The starting design is an 81-residue minibinder set against a bacterial steroid Delta-isomerase.

Target sequence: MTERSVSLGDTPASPPTHAQMRATLQAYVDRINAGDRDGVLTLFAPDAIIEDPLGSPPKSGEEIAAWFSDTVAFKTRIQPVAPIRGSHANAAALVFDVTFQPPEGPRLLIRSLDVCTFDAQGRITSLKAYWGPDDLEPAID

Starting binder: MSRDEELRRREDELAREVRERAERGESVRINVSTFPVDNDDPDAEYVDVPAEELKKYIRPDGPDLDLIWLQAILAAKERRR

Predicted structure:
Amino acid sequence: MTERSVSLGDTPASPPTHAQMRATLQAYVDRINAGDRDGVLTLFAPDAIIEDPLGSPPKSGEEIAAWFSDTVAFKTRIQPVAPIRGSHANAAALVFDVTFQPPEGPRLLIRSLDVCTFDAQGRITSLKAYWGPDDLEPAID
Amino acid sequence: MSRDEELRRREDELAREVRERAERGESVRINVSTFPVDNDDPDAEYVDVPAEELKKYIRPDGPDLDLIWLQAILAAKERRR
């Protein structure tokens, strides 16, 4: 008797794959830490939105470019505090501490969770940052 | 007007108010429970941000409402100590 192998697990993974989403979020971390504004912008789809924190007025288009110009200017550093979280859909999450230096006042710390959705090319279509008032502190070295 | 358009309109209004009051030496009341554009919620906690603090975050293209808000949150936390 010839055993026929038919498995739903043999279907090629549909984009965006977990590997694509993880690579995009890792590049986000690396490029922020390198001060590479233009490299960060290439990770976003043309119609992407950013809500940081979640529920704030969303940013899109040139507002996102301005956001990351400030990110570089403020010497922002991201330190992941857990492995990147995947999903069984087009979403993944990054859990991190971020520090940055405003033009005035002390360097700040925010403990954040960014939940992102992705298009089929693995570009970010939305970024929603979860942090509240208790997650904001002066950064103390 | 969509929700996003309304929020942007409120942001523009607050930015104008911040610039004008800072120029007059006046404070601005900032919501530290939710978002700065939620300036009519009677149940929210507020901080009056003085003009000298506002001026630290006013750039040629307008005030940085996010940084002002972060400083207001920190001030509220210090007030509770």
């Amino acid at each position: 008797m010839t055993e026929r192998s038919v498995s739903l697990g043999d279907t090629p993974a549909s984009p965006p794959t977990h590997a694509q989403m993880r690579a995009t979020l890792q590049a986000y971390v690396d490029r922020i830490n390198a001060g590479d504004r233009d490299g960060v912008l290439t990770l976003f789809a043309p119609d992407a939105i950013i809500e940081d924190p979640l529920g704030s007025p969303p940013k899109s288009g040139e507002e996102i470019a301005a956001w990351f110009s400030d990110t570089v200017a403020f010497k922002t550093r991201i330190q992941p505090v857990a492995p990147i979280r995947g999903s069984h859909a087009n979403a993944a999450a990054l859990v991190f501490d971020v520090t940055f230096q405003p033009p005035e006042g002390p360097r700040l710390l925010i403990r954040s969770l960014d939940v992102c959705t992705f298009d089929a090319q693995g570009r970010i279509t939305s970024l929603k940052a979860y942090w509240g008032p208790d997650d904001l502190e002066p950064a103390i070295d | 007007m969509s929700r996003d358009e309304e929020l942007r309109r409120r942001e523009d209004e607050l930015a104008r108010e911040v610039r004008e009051r800072a120029e007059r030496g006046e404070s601005v009341r900032i919501n530290v429970s939710t978002f700065p554009v939620d300036n009519d919620d009677p149940d929210a906690e507020y901080v009056d941000v003085p003009a000298e603090e506002l001026k630290k975050y006013i750039r040629p293209d307008g005030p940085d409402l996010d940084l002002i808000w972060l400083q207001a949150i920190l001030a509220a936390k210090e007030r509770r100590r």

The binder's third helix lays Leu67, Trp69, Leu70, Ile73 and Leu74 across a largely nonpolar target surface that includes Phe74, Phe100, Trp131 and Leu136. Its first helix and its loop residue Phe35 meet the target loop running from Pro53 to Pro58, while its second helix touches target Glu104.

All structures and outcomes here are computed rather than measured, with each change in binding read from how a structure prediction model rates the interface. Each variant makes one swap in the reference, meaning the best design so far.

## Q71M

Binder Gln71, on the third helix, only grazes target Pro102, Glu104 and Leu108. What happens when it becomes methionine?

Result: Predicted affinity rises, and Q71M joins the reference. Met71 settles against target Pro102, probably because a flexible, nonpolar side chain suits the proline ring better than a polar amide does.

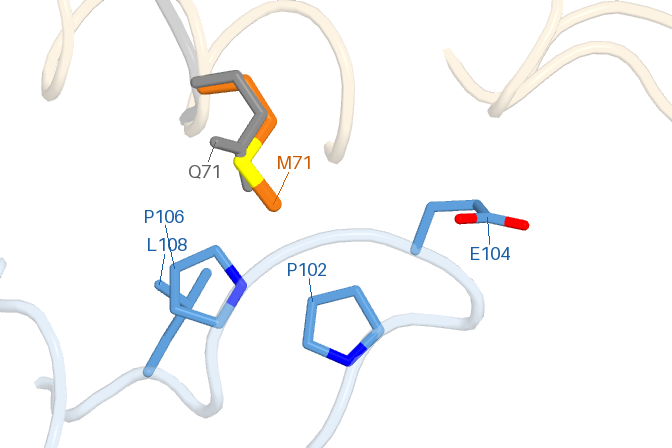
Q71M beside target Pro102, Glu104, Pro106 and Leu108, with the old side chain in gray, the new one in orange and target residues in blue. These views use one predicted model apiece and draw its polar contacts as dashes; the text counts only contacts that most of the models share.

## F35M

In the reference, binder loop residue Phe35 rests on target Gly55 and Ser56. How does methionine compare with the ring?

Result: Predicted affinity is about the same, so Phe35 stays. Met35 keeps these contacts and also reaches target Pro53, suggesting that an aromatic ring is not essential here.

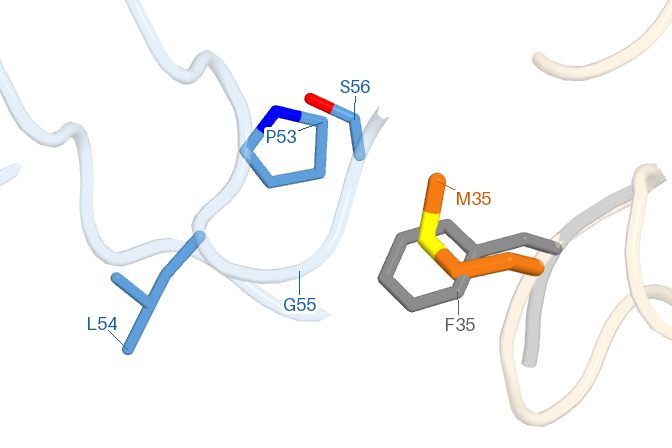
F35M beside target Pro53, Leu54, Gly55 and Ser56.

## L74F

Binder Leu74, on the third helix, lies against target Leu136, Glu137 and Pro138. What does the larger phenylalanine do there?

Result: The variant underperforms in silico. The ring keeps target Pro138 but trades Leu136 and Glu137 for Pro106 and Leu108, while binder Leu70 loses target Leu108. It seems to fit the site differently, at a cost to neighboring packing.

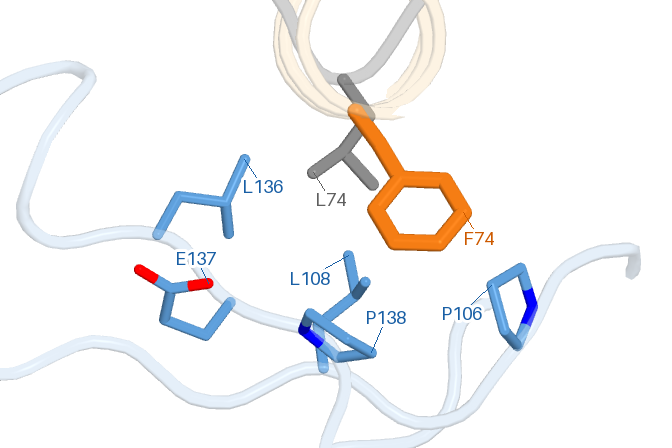
L74F with target Pro106, Leu108, Leu136, Glu137 and Pro138.

## L74V

Suppose the same binder leucine, touching target Leu136 through Pro138, becomes the shorter valine. Which way does the prediction go?

Result: Predicted affinity falls. Val74 still meets target Leu136 and Pro138 but not Glu137, and a new hydrogen bond from binder Arg3 to the backbone of target Gly55 does not compensate. Valine probably lacks the reach to fill leucine's place.

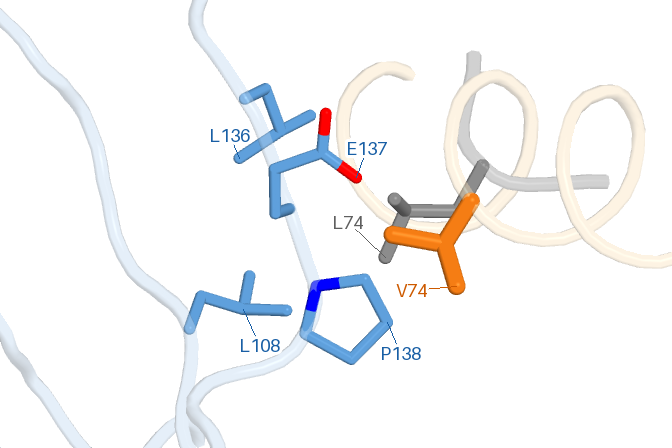
L74V with target Leu108, Leu136, Glu137 and Pro138.

## Y57F

Binder Tyr57, on the second helix, leans on target Glu104 and hydrogen-bonds to its backbone. What follows when phenylalanine takes its place, removing the hydroxyl?

Result: Predicted affinity holds steady, and the reference keeps tyrosine. Phe57 loses the hydrogen bond but still lies against target Glu104. The bond apparently adds little, perhaps because water can serve as a partner instead.

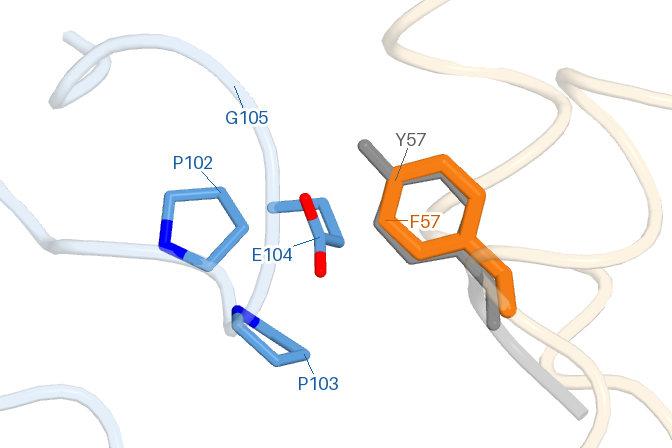
Y57F beside target Pro102, Pro103, Glu104 and Gly105.

## L74A

Alanine favors helices and has only a methyl for a side chain. How does it fare in place of binder Leu74, against target Leu136, Glu137 and Pro138?

Result: Predicted affinity falls sharply. Ala74 merely brushes target Leu108, Leu136 and Pro138. Contacts also shift around binder Tyr57, Met71 and Lys77, and binder Leu70 loses target Leu108. Taken with valine and phenylalanine, this suggests a site that needs filling and matches leucine's size and shape.

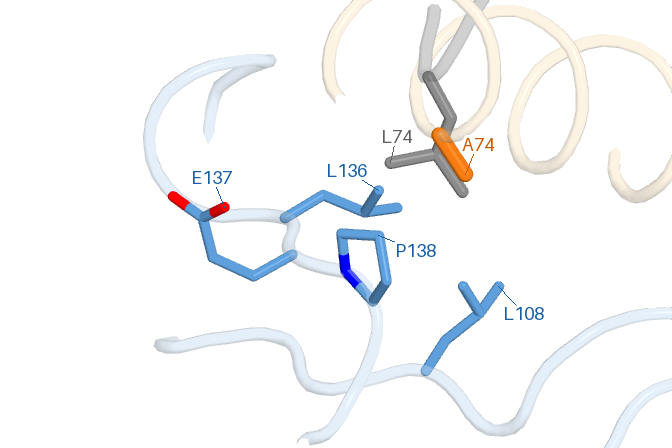
L74A with target Leu108, Leu136, Glu137 and Pro138.

## I73L

Binder Ile73, on the third helix, contacts target Pro133 and Leu136. What comes of leucine, which has the same atoms but branches farther from the backbone?

Result: This variant underperforms the reference in silico. Leu73 retains target Leu136 but exchanges Pro133 for Trp131. With size and nonpolar character preserved, shape is the likely cause.

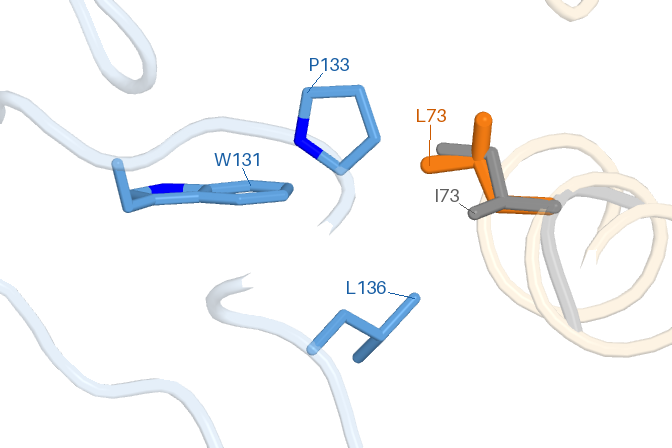
I73L with target Trp131, Pro133 and Leu136.

## L67I

Binder Leu67, also on the third helix, sits against target Phe74, Pro102 and Pro103. How does the reverse swap, leucine to isoleucine, play out here?

Result: The two designs are about level in silico, and Leu67 remains. Ile67 keeps target Phe74 and Pro102 but not Pro103. Nearby, binder Met71 loses target Pro102, and binder Tyr57 trades its hydrogen bond for contact with target Gly105. This patch seems to accept some variation in nonpolar shape.

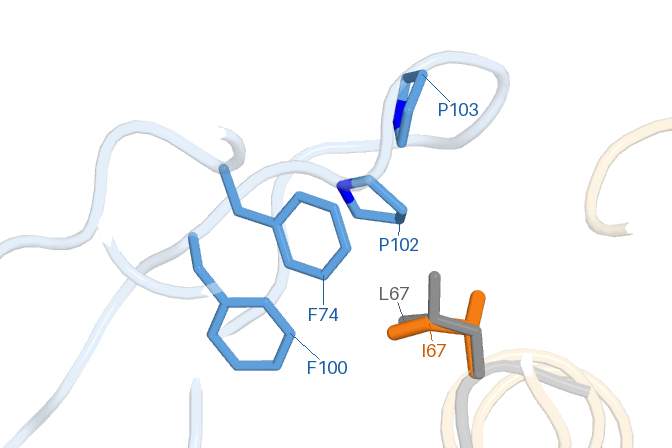
L67I with target Phe74, Phe100, Pro102 and Pro103.

## L67R

What if binder Leu67, in its place against target Phe74, Pro102 and Pro103, becomes a long, positively charged arginine?

Result: There is a large fall in predicted affinity. Arg67 still touches target Phe74 and Pro102, but binder Met71 loses target Pro102 and binder Lys77 loses its hydrogen bond to target Leu136. Isoleucine had the same partners as arginine and was tolerated, so the likely cost is placing a charge in nonpolar surroundings.

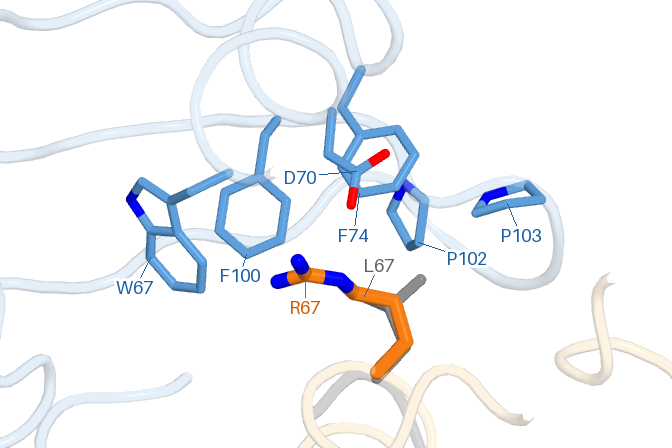
L67R with target Trp67, Asp70, Phe74, Phe100, Pro102 and Pro103.

## F35P

Proline restricts the shapes a loop can take. What does it do in place of binder Phe35, which lies over target Gly55 and Ser56?

Result: The variant underperforms by a wide margin in silico. The binder can no longer be placed reliably on the target, so there are no new contacts to interpret. Since methionine was tolerated, proline may distort the loop or offer too little side chain.

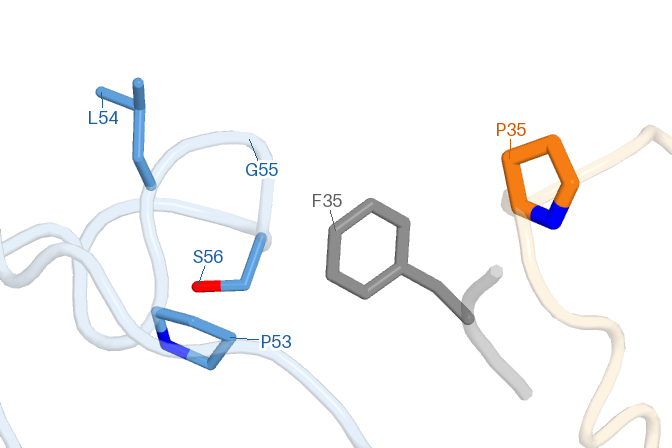
F35P overlaid on the reference pose, with target Pro53, Leu54, Gly55 and Ser56.

## L70V

Binder Leu70 projects from the third helix among target Phe100, Leu108, Trp131 and Leu136. What is the effect of valine, one carbon smaller?

Result: Predicted affinity falls. Of those partners, Val70 reaches only Leu136, and binder Phe35 shifts from target Gly55 to Pro57. The shorter side chain probably leaves this hydrophobic pocket partly empty.

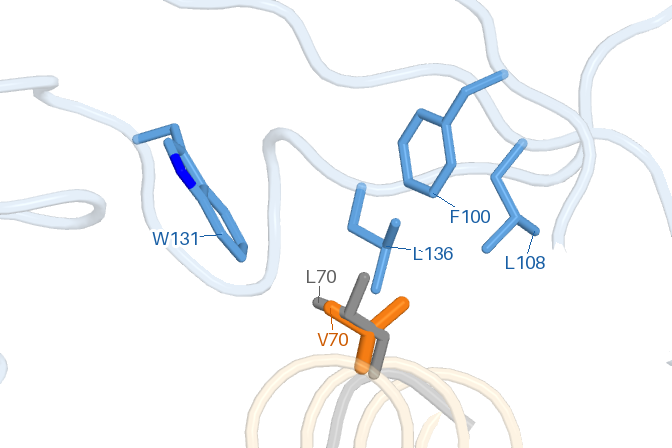
L70V among target Phe100, Leu108, Trp131 and Leu136.

## R8V

On the first helix, binder Arg8 forms a salt bridge with target Glu63 and a hydrogen bond to the backbone of target Pro58. Where does a swap to valine leave the design?

Result: Predicted affinity hardly moves, and Arg8 is retained. Val8 makes neither bond and only skims target Pro57 and Pro58, while binder Leu74 loses target Glu137. Arginine's polar bonds may do little more than repay the cost of shedding water.

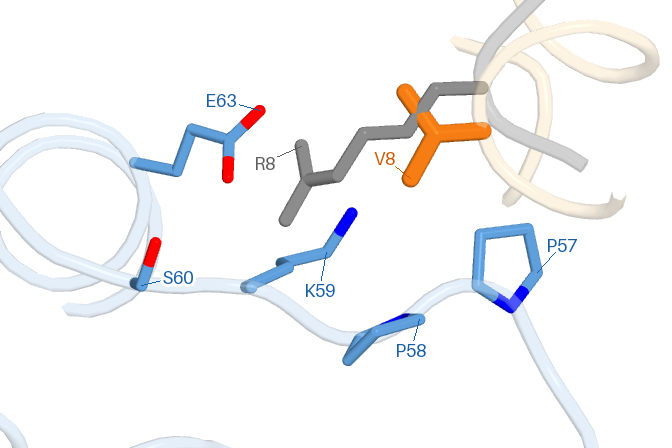
R8V beside target Pro57, Pro58, Lys59, Ser60 and Glu63.

## E17R

Binder Glu17, on the first helix, has no consistent contact with the target. What does reversing its charge with arginine bring?

Result: In silico, the variant underperforms. Arg17 has no consistent target partner either, so the contacts do not explain the loss.

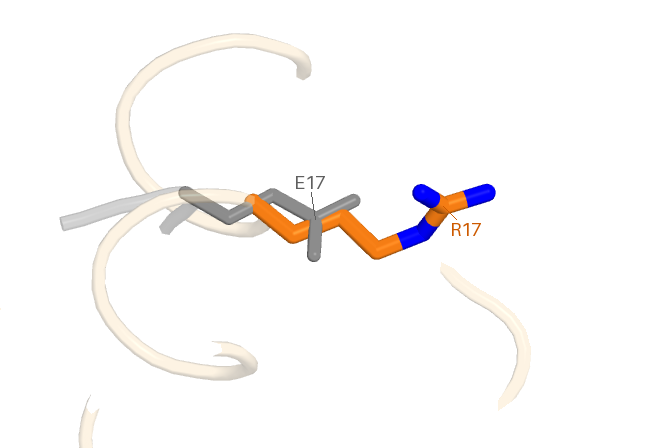
E17R on the binder, with no target residue near enough to be drawn.

## D64W

Binder Asp64 sits in a loop close to target Asp70, which is also negative. What happens with a large, uncharged tryptophan there?

Result: Predicted affinity falls steeply, and the modelled complex is too uncertain to show where Trp64 lies. Its bulk may disturb the loop or crowd the interface, outweighing any relief of repulsion.

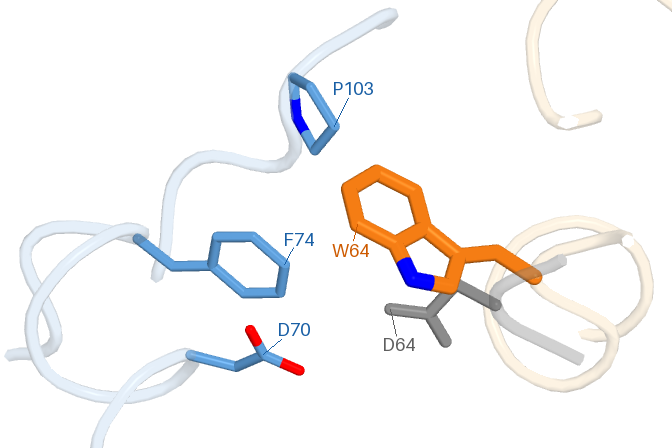
D64W with target Asp70, Phe74 and Pro103.

## D64N

Asparagine is neutral and nearly the same shape as aspartate. How does it do in place of binder Asp64, next to target Asp70?

Result: Predicted affinity is essentially unchanged, so Asp64 stays. Asn64 makes only glancing contact with target Asp70 and Phe74. The like charges apparently cost little, which points to size rather than lost charge as tryptophan's problem.

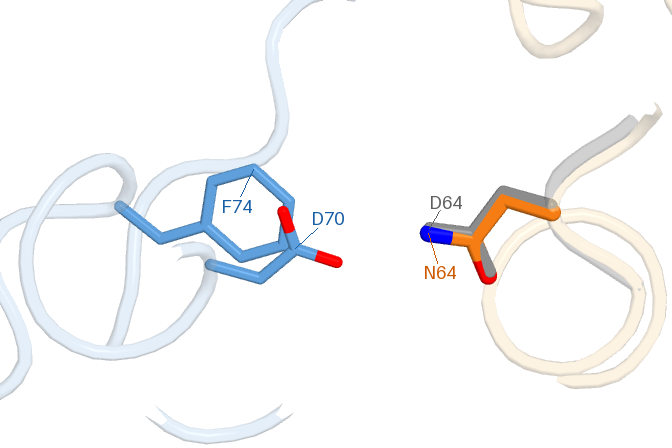
D64N with target Asp70 and Phe74.

## K77Y

Binder Lys77, late in the third helix, hydrogen-bonds to the backbone of target Pro133 and Leu136 and forms a salt bridge with target Glu137. How does tyrosine compare?

Result: The tyrosine variant underperforms in silico. Tyr77 rests on target Glu137 and Pro138 without those polar bonds. Binder Leu74 shifts from target Leu136 and Glu137 toward Pro106 and Leu108, and binder Leu70 loses target Leu108. Lysine's charged amine probably suits this cluster of oxygen atoms better than a ring does.

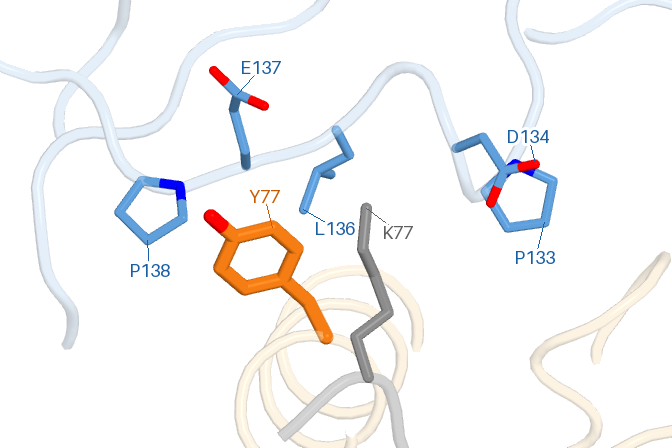
K77Y with target Pro133, Asp134, Leu136, Glu137 and Pro138.

## D66F

Binder Asp66, early in the third helix, forms a salt bridge with target Lys59. How does phenylalanine fare in its place?

Result: Predicted affinity rises sharply, and D66F joins Q71M in the reference. Phe66 gives up the salt bridge and nestles against target Trp67 and Trp131. Binder Phe35 and Val37 both gain target Pro57, with Phe35 leaving Gly55. Covering the tryptophans with a nonpolar ring is probably worth much more than the charge pair.

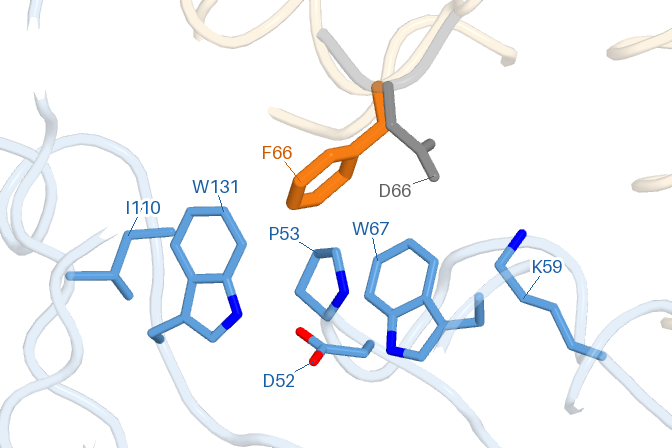
D66F with target Asp52, Pro53, Lys59, Trp67, Ile110 and Trp131.

## F35I

In the new reference, binder Phe35 lies against target Ser56 and Pro57. What does isoleucine make of this position?

Result: Predicted affinity falls. Ile35 contacts target Gly55 instead, and binder Val37 loses target Pro57. Methionine was tolerated, though in the earlier reference, so this loop position may prefer a longer side chain that does not branch next to the backbone.

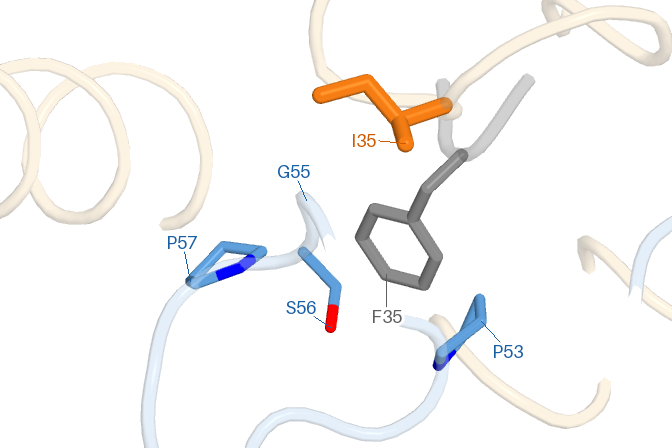
F35I beside target Pro53, Gly55, Ser56 and Pro57.

## I73V

Binder Ile73 still touches target Pro133 and Leu136. What about valine, which keeps the branching but has one carbon fewer?

Result: The variant underperforms in silico. Val73 has the same partners, and binder Phe66 even gains target Pro53, so the contacts alone do not account for the outcome. Together with I73L, it suggests that both length and branching matter here.

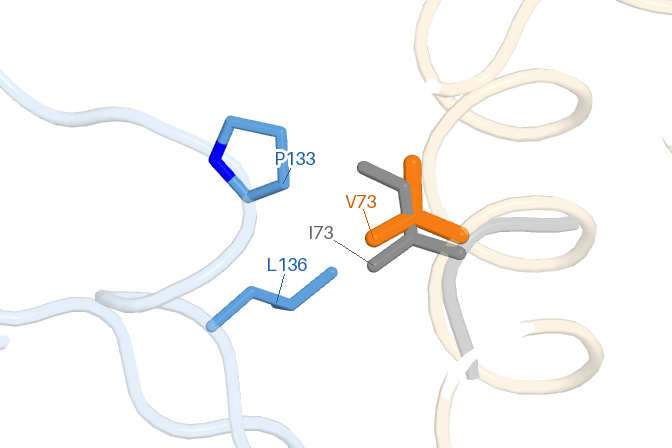
I73V with target Pro133 and Leu136.

## What the target wants

The best design carries Q71M/D66F. It far outperforms the starting design in silico, and its interface is predicted with confidence.

Final binder: MSRDEELRRREDELAREVRERAERGESVRINVSTFPVDNDDPDAEYVDVPAEELKKYIRPDGPDLFLIWLMAILAAKERRR

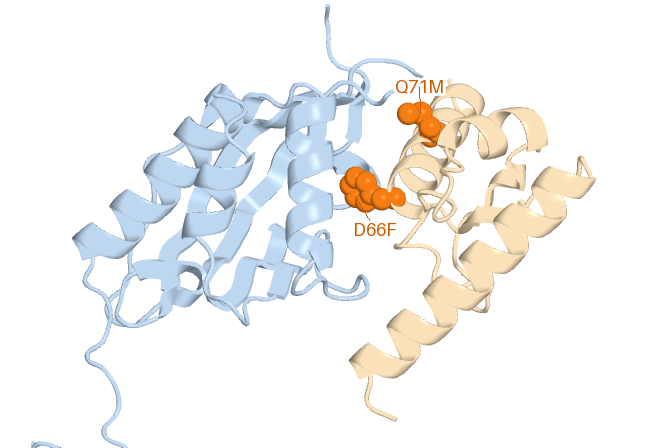
The final complex, with the target in pale blue, the binder in pale orange and the Q71M/D66F side chains as orange spheres.

The predictions favor a closely fitted nonpolar face on the binder's third helix. That means an aromatic ring at binder position 66 against target Trp67 and Trp131, and methionine at 71 against target Pro102 and Pro106. Leucine is preferred at binder positions 70 and 74 and isoleucine at 73, all gathered around target Leu136, while 67 accepts leucine or isoleucine. Binder Lys77 borders this face with polar bonds to the target backbone and Glu137. Binder Trp69 also contacts target Pro53, Trp131 and Pro133, though no variant tests it.

Away from that helix, the predictions favor a long nonpolar side chain, phenylalanine or methionine, at binder position 35, and a small polar one at 64. The polar bonds of binder Arg8 and the hydroxyl of binder Tyr57 each appear dispensable, yet a position without a steady contact is not necessarily free to change, as E17R shows. In the binder, the predictions argue against shortening 70, 73 or 74, moving the branch at 73, placing a positive charge at 67, putting proline at 35, or introducing a bulky ring at 64, 74 or 77.